The target was 2-amino-4-hydroxy-6-hydroxymethyldihydropteridine pyrophosphokinase from a Verrucomicrobiota bacterium: MGCPAEAGAVRHAGRAWSQVKVGISLGSNVGDRLQHLQHAKNYLLSLSPERWHRASPVYETEPVDCPAGAEKFLNAVLEIEFTGAPRTLLKKLLAYEKAHGRDRAAGPNAPRTIDLDILYFGEKEVLEKDLVIPHPRLAGRRFVLVPLSTICPDRIIKGTGKTVRQLLRELPAREVRFVQQDW

The starting design was a 73-residue minibinder: MPDEVRRLSRREIREFARALIERDYRGRPKQDLRDGIVGLRALARGAPPAHRRVYLALARLFARELARRRAAQ

Backbone model:
Amino acid sequence: MGCPAEAGAVRHAGRAWSQVKVGISLGSNVGDRLQHLQHAKNYLLSLSPERWHRASPVYETEPVDCPAGAEKFLNAVLEIEFTGAPRTLLKKLLAYEKAHGRDRAAGPNAPRTIDLDILYFGEKEVLEKDLVIPHPRLAGRRFVLVPLSTICPDRIIKGTGKTVRQLLRELPAREVRFVQQDW
Amino acid sequence: MPDEVRRLSRREIREFARALIERDYRGRPKQDLRDGIVGLRALARGAPPAHRRVYLALARLFARELARRRAAQ
């Protein structure tokens, strides 16, 4: 599995880490869930040079261990290009979530307007305080692996030694219902 | 000295787990911890020994937190 190009070395920066492809999981289970995903997608595209991206379809899944009456989740995955450190991206995602965060009146355990998780960051394996990439929940979640498999089925998830397709095959079947292609 | 993972003490790994749990799992369903345990074990399978040690330790600490939450029900 070779790198298609040695992008950083050409750009003359000493430790120049060129644009890398990053995978991001999006989820919402409150309010206009599709609109929340669409707004988050537009934000994430603004971080990507020339708005380059690959987007999965939108899927719907049942809430697990959530308060009674919780709405079903809409989930999707987006791959963008990003220049910068993984922690810089994390800070941007946390700030976005906070600015578009949960309904304060519903308390700290309320459903979240939008969840954004870094799934992978180029070929990096990051194991730092409060930052783990690939995401620690990625390999255990069909509702992430199903959409991811539509755009990157053969990507090897660093650390696991397995492709997205292989990881998905290892999980028990749970319903991840296709909703729509475009968003 | 890029091998800071190799030098993490057991106490530092516990603090690492606590920080992850506080930021990413506070107020979240128990299923999130189960997903994390599965994922950390998957990461450990292909990781270098130093990373594997930390991933497996984190998975055990997540399992302890899951048990704590179950006992508090």

The site centred on the target's strands and loops from E125 to R141, with loops around D65 and G159 also contributing. The binder's first and third helices lay against the stretch from E125 to V132, while its second helix paired charges with target D65 and R141 and brought leucines against P134 and P136. All structures and changes in binding described here were computed, and none was measured in the lab.

The first mutant, L to F at position 20, was predicted to bind the target worse. In the binder's first helix, L20 had rested against target D130 and V132. The ring kept V132 but traded D130 for P136, and binder Y55 lost its hydrogen bond to target E125. The extra bulk may have unsettled the neighbouring contacts.

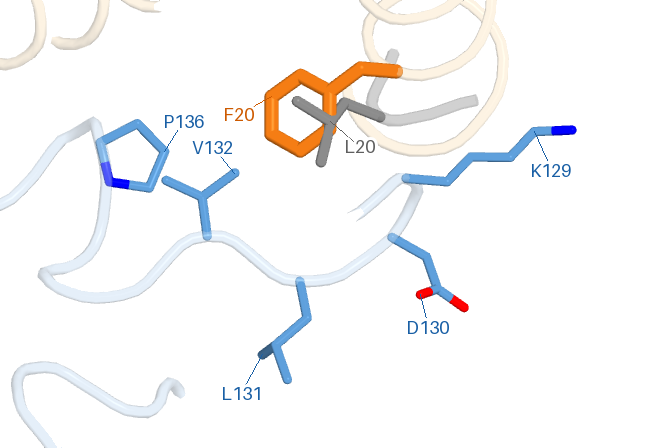
L to F at position 20 near target D130, V132 and P136, with the old side chain gray, the new one orange and target residues blue. Dashes in these pictures mark polar contacts in a single prediction; the text goes by what most predictions agree on, which may be fewer bonds.

With H to E at position 51, the modelled grip on the target loosened sharply. H51, in the third helix, had lain against target E125 and L127, whereas the glutamate only grazed L127. Repulsion from the carboxylate of E125 was the likely cause.

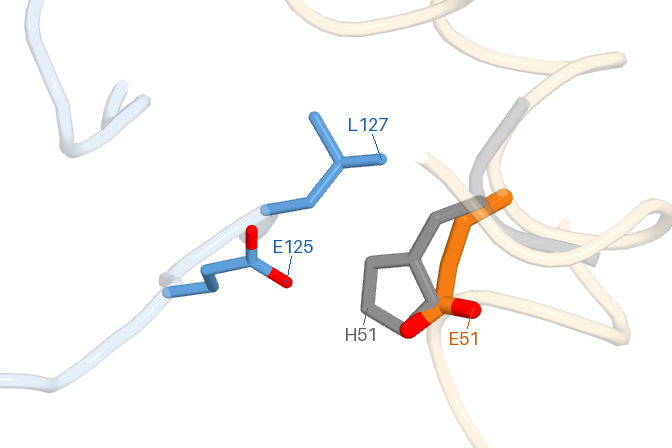
H to E at position 51, with target E125 and L127.

With F to V at position 16, the binder was predicted to hold the target more firmly. From the first helix, F16 had spanned target L127, E128, K129 and V132, and the valine kept only K129. Meanwhile, binder L20 gained a backbone hydrogen bond to target R137, and binder D24 a salt bridge to it. Removing the ring perhaps let the helix settle differently. This mutant became the parent sequence.

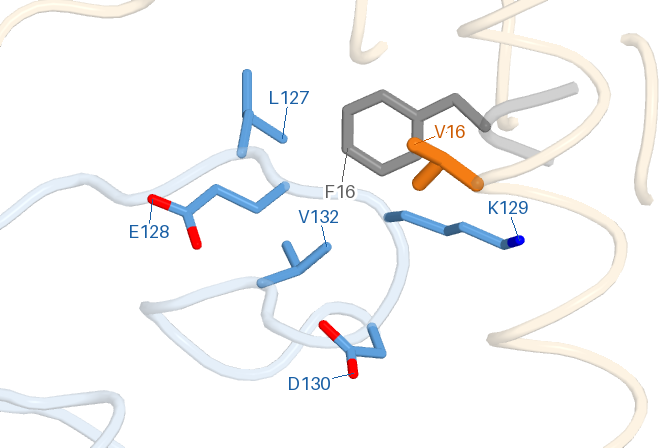
F to V at position 16, with target L127 through D130 and V132.

R to K at position 28 was a probable impairment, and a large one. In the parent, this loop arginine lay against target V64, C66 and F73. The lysine instead formed a salt bridge with target D115, while binder L20 and D32 lost their backbone hydrogen bonds to R137. The charge was unchanged, so arginine's longer reach or flat guanidinium group may have mattered.

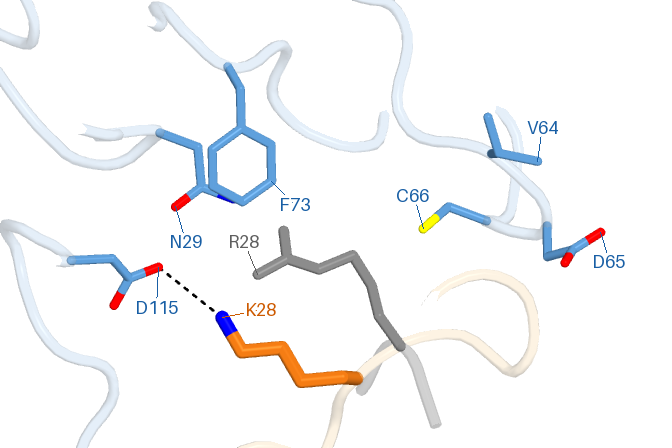
R to K at position 28, with target V64, C66, F73 and D115.

Given V to A at position 16, the complex was expected to be much less stable. Alanine still touched target K129, but the links from binder L20 and D24 to R137 disappeared. A lone methyl group was probably too small to support the helix here.

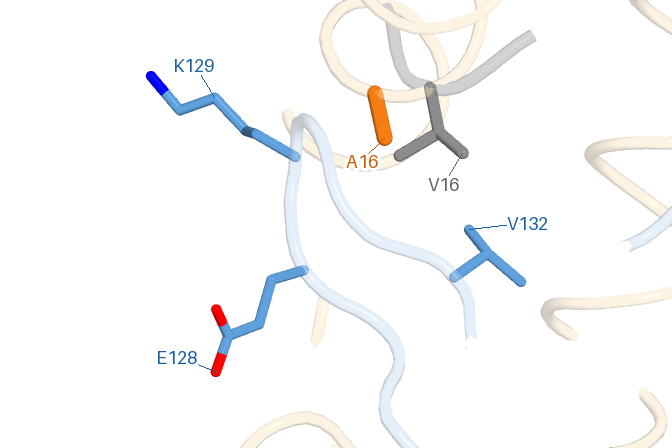
V to A at position 16, with target E128, K129 and V132.

The mutant combining Y to F at position 25 with Y to W at position 55 was predicted to bind far worse. F25, in the first helix, met target R137, where the tyrosine had made no lasting contact. W55, in the third, added V132 to the tyrosine's contact with L127. Binder L20, D32 and D35 all lost interactions with R137, though this pair alone could not show which substitution was responsible.

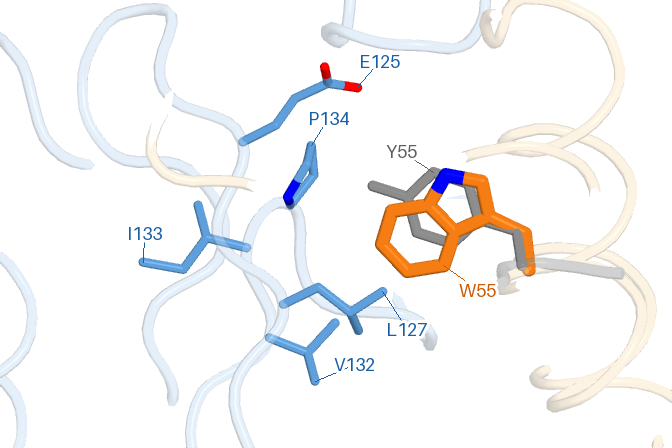
Y to W at position 55, with target E125, L127 and V132.

The predicted grip weakened greatly with L to K at position 20. The leucine had sat against target V132 and P136, and the mutant could not be placed reliably on the target. A charged amine was presumably a poor match for that nonpolar patch.

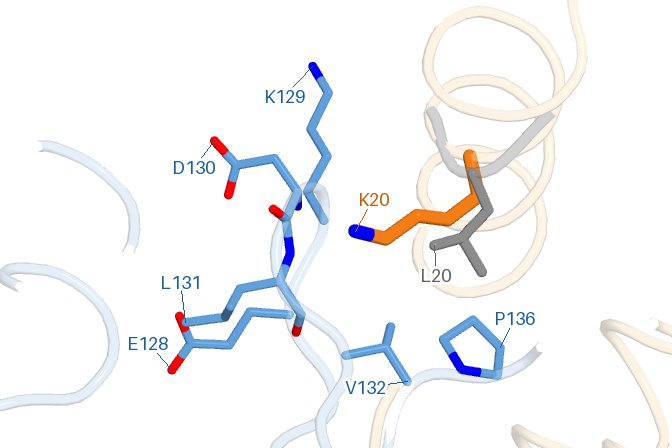
L to K at position 20, laid onto the earlier design's pose, near target V132 and P136.

With I to M at position 21 and Y to F at position 55, the modelled binder held the target less firmly. I21, in the first helix, had only brushed target R137, and methionine found no stable partner. Without the hydroxyl, the ring at 55 moved from target L127 to V132 and P136, and the binder as a whole shifted. The effects of the two substitutions could not be separated.

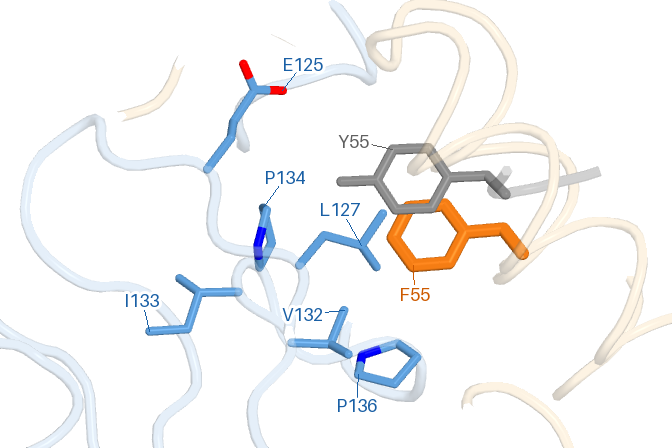
Y to F at position 55, with target L127, V132 and P136.

R to N at position 26, together with F to D at position 62, was computed to be a severe impairment. Neither residue at loop position 26 engaged the target consistently. In the third helix, F62 had lain against target R137, and the aspartate formed a salt bridge with it, but the binder shifted and its L20, D32 and D35 lost interactions with that arginine. The new ion pair may have been poor compensation for the ring, although N26 could also have contributed.

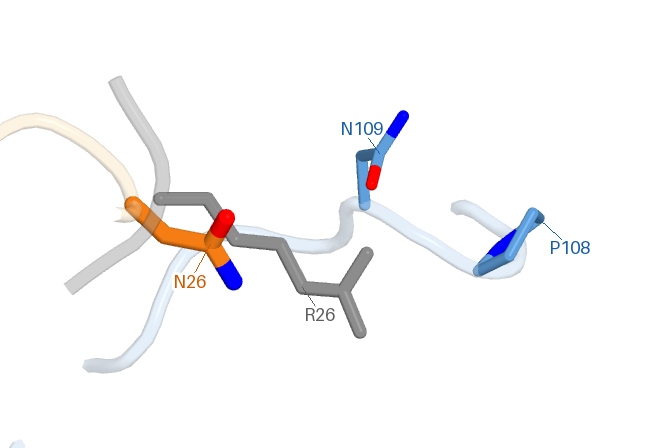
R to N at position 26, with target P108 and N109.

Given K to G at position 30, the complex was expected to be about as stable as before. At the start of the second helix, lysine and glycine alike only skimmed target D65, suggesting that this side chain contributed little. The parent sequence was retained.

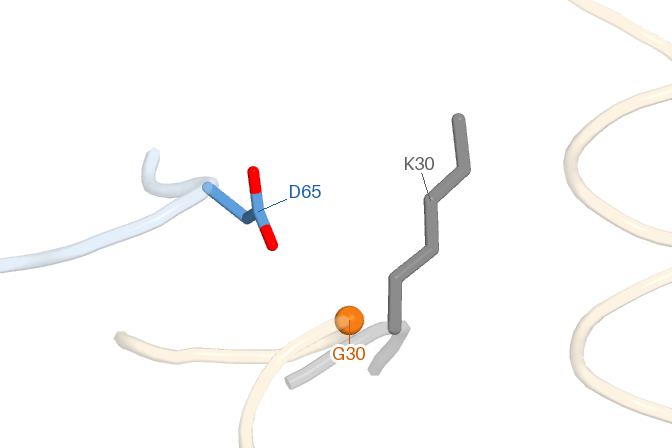
K to G at position 30, with target D65.

The mutant with only Y to F at position 25 was predicted to bind about as well as the parent, and was not carried forward. The tyrosine had no persistent partner, and phenylalanine merely brushed target R112 and D115. This pointed to W55, alone or in combination, as the source of the earlier double mutant's large loss.

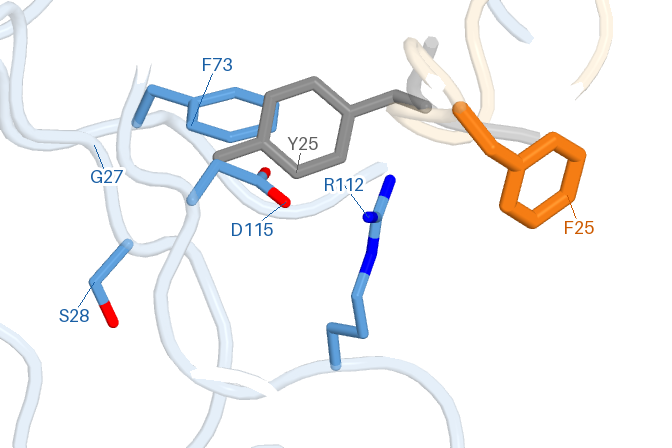
Y to F at position 25, with target R112 and D115.

With Y to L at position 55, the computed grip loosened drastically. Y55 had rested on target L127, and the leucine mutant yielded no trustworthy binding arrangement. Taken with the tryptophan and phenylalanine mutants, this suggested that tyrosine's particular size and polar tip suited the position.

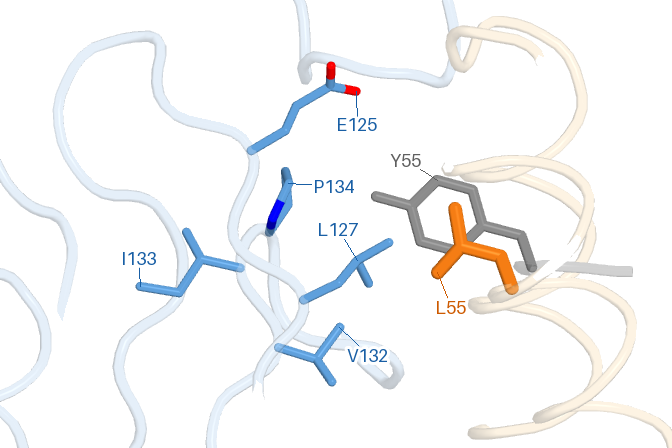
Y to L at position 55, with target E125, L127 and V132.

With G to A at position 36 and H to R at position 51, the binder was predicted to hold the target more firmly. Alanine, like glycine, only grazed target P136 and R137, but may have steadied the second helix. R51 stayed against target E125, though without the histidine's hydrogen bond or its L127 contact, and its positive charge plausibly suited that acidic neighbour. The first helix gained contacts with target L90, E128 and D130 while losing links to R137. Neither substitution was tested alone, and both entered the parent sequence.

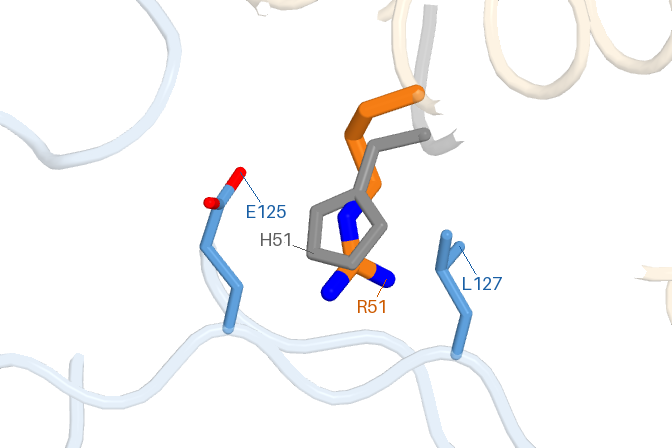
H to R at position 51, with target E125 and L127.

V to N at position 38, paired with A to Y at position 42, was a probable impairment of large size. Both lay in the second helix. Tyrosine reached much further than alanine, lying against target A139, T160 and L167 and hydrogen bonding to K162 and E170. However, N38 gave up the valine's contact with target G140, and binder R45 lost its salt bridge to E170. Either the polar residue at 38 or the bulk at 42 could have outweighed the new contacts.

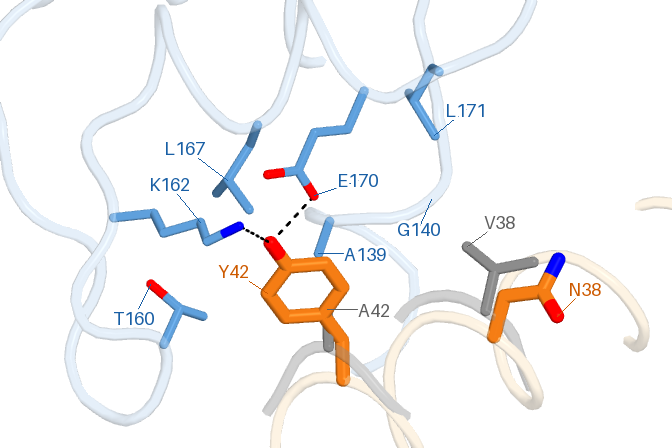
A to Y at position 42 and V to N at position 38, with target A139, G140, T160, K162 and E170.

Given Q to Y at position 31 and R to H at position 45, the complex was expected to be far less stable. In the second helix, Q31 had touched target V64 and made a backbone hydrogen bond to D65, while R45 had paired with E170. In the mutant the binder moved, Y31 met target D117 and R141, and H45 only skimmed G159 and T160. Losing attachments at both ends of the helix may have been the cause, but the blame could not be divided.

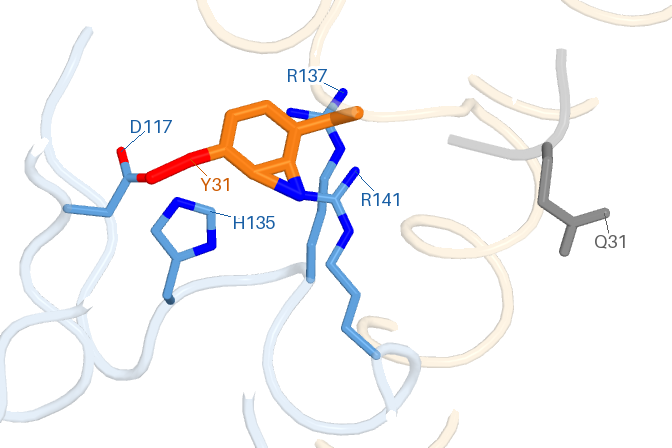
Q to Y at position 31, with the old binder laid onto the new pose, near target D117, R137 and R141.

The mutant with V to L at position 16 was predicted to bind the target better. The valine had by then been touching target E128, whereas leucine reached L127, D130 and V132, although binder A19 lost K129 and L20 lost V132. Leucine seemed to reach the strands' nonpolar side chains without the rigid bulk of phenylalanine, and it was kept.

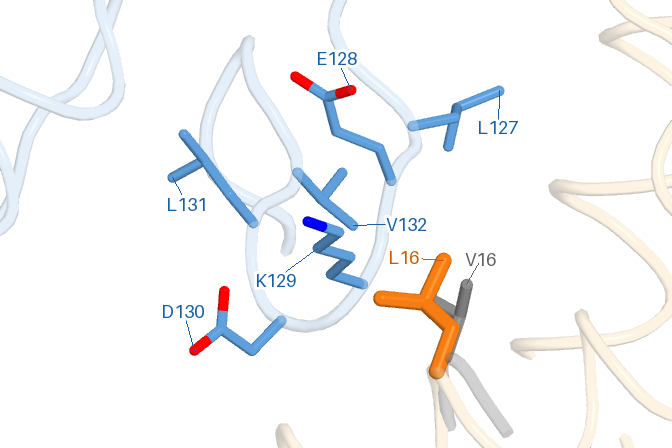
V to L at position 16, with target L127, E128, D130 and V132.

That mutant was the best overall, with a confidently modelled interface and predicted binding far better than at the start. It differed from the starting design by L16, A36 and R51: MPDEVRRLSRREIRELARALIERDYRGRPKQDLRDAIVGLRALARGAPPARRRVYLALARLFARELARRRAAQ

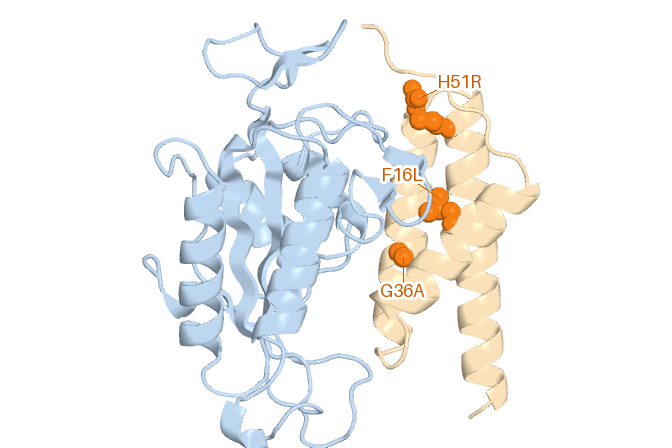
The final complex, with the target pale blue, the binder pale orange and the side chains that differ from the start as orange spheres.

Against the target's L127 to V132 stretch, the predictions favored medium-sized aliphatic side chains, with leucine at binder positions 16 and 20. Phenylalanine was less suitable at both, as were alanine at 16 and lysine at 20. Beside target E125 and L127 they favored tyrosine at 55, and arginine at 51 in company with alanine at 36. In the final model, R51 formed a salt bridge and Y55 a hydrogen bond with E125, and an acid at 51 was something to avoid.

Elsewhere, the modelled interface rested on complementary charges: binder R23 with target D130, R28 with D115, R34 with D65, and D32 and D35 with R141. Binder Q31 bonded to D65, and nonpolar V38, L40 and L43 covered target G140, P136 and P134. The predictions favored arginine over lysine at 28 and, less certainly because they were changed in pairs, keeping Q31, V38, A42, R45 and F62. The lysine at 30 and the hydroxyl at 25 appeared dispensable where tested. Extra contacts or a new salt bridge did not by themselves improve predicted binding, and they often came at the expense of existing interactions.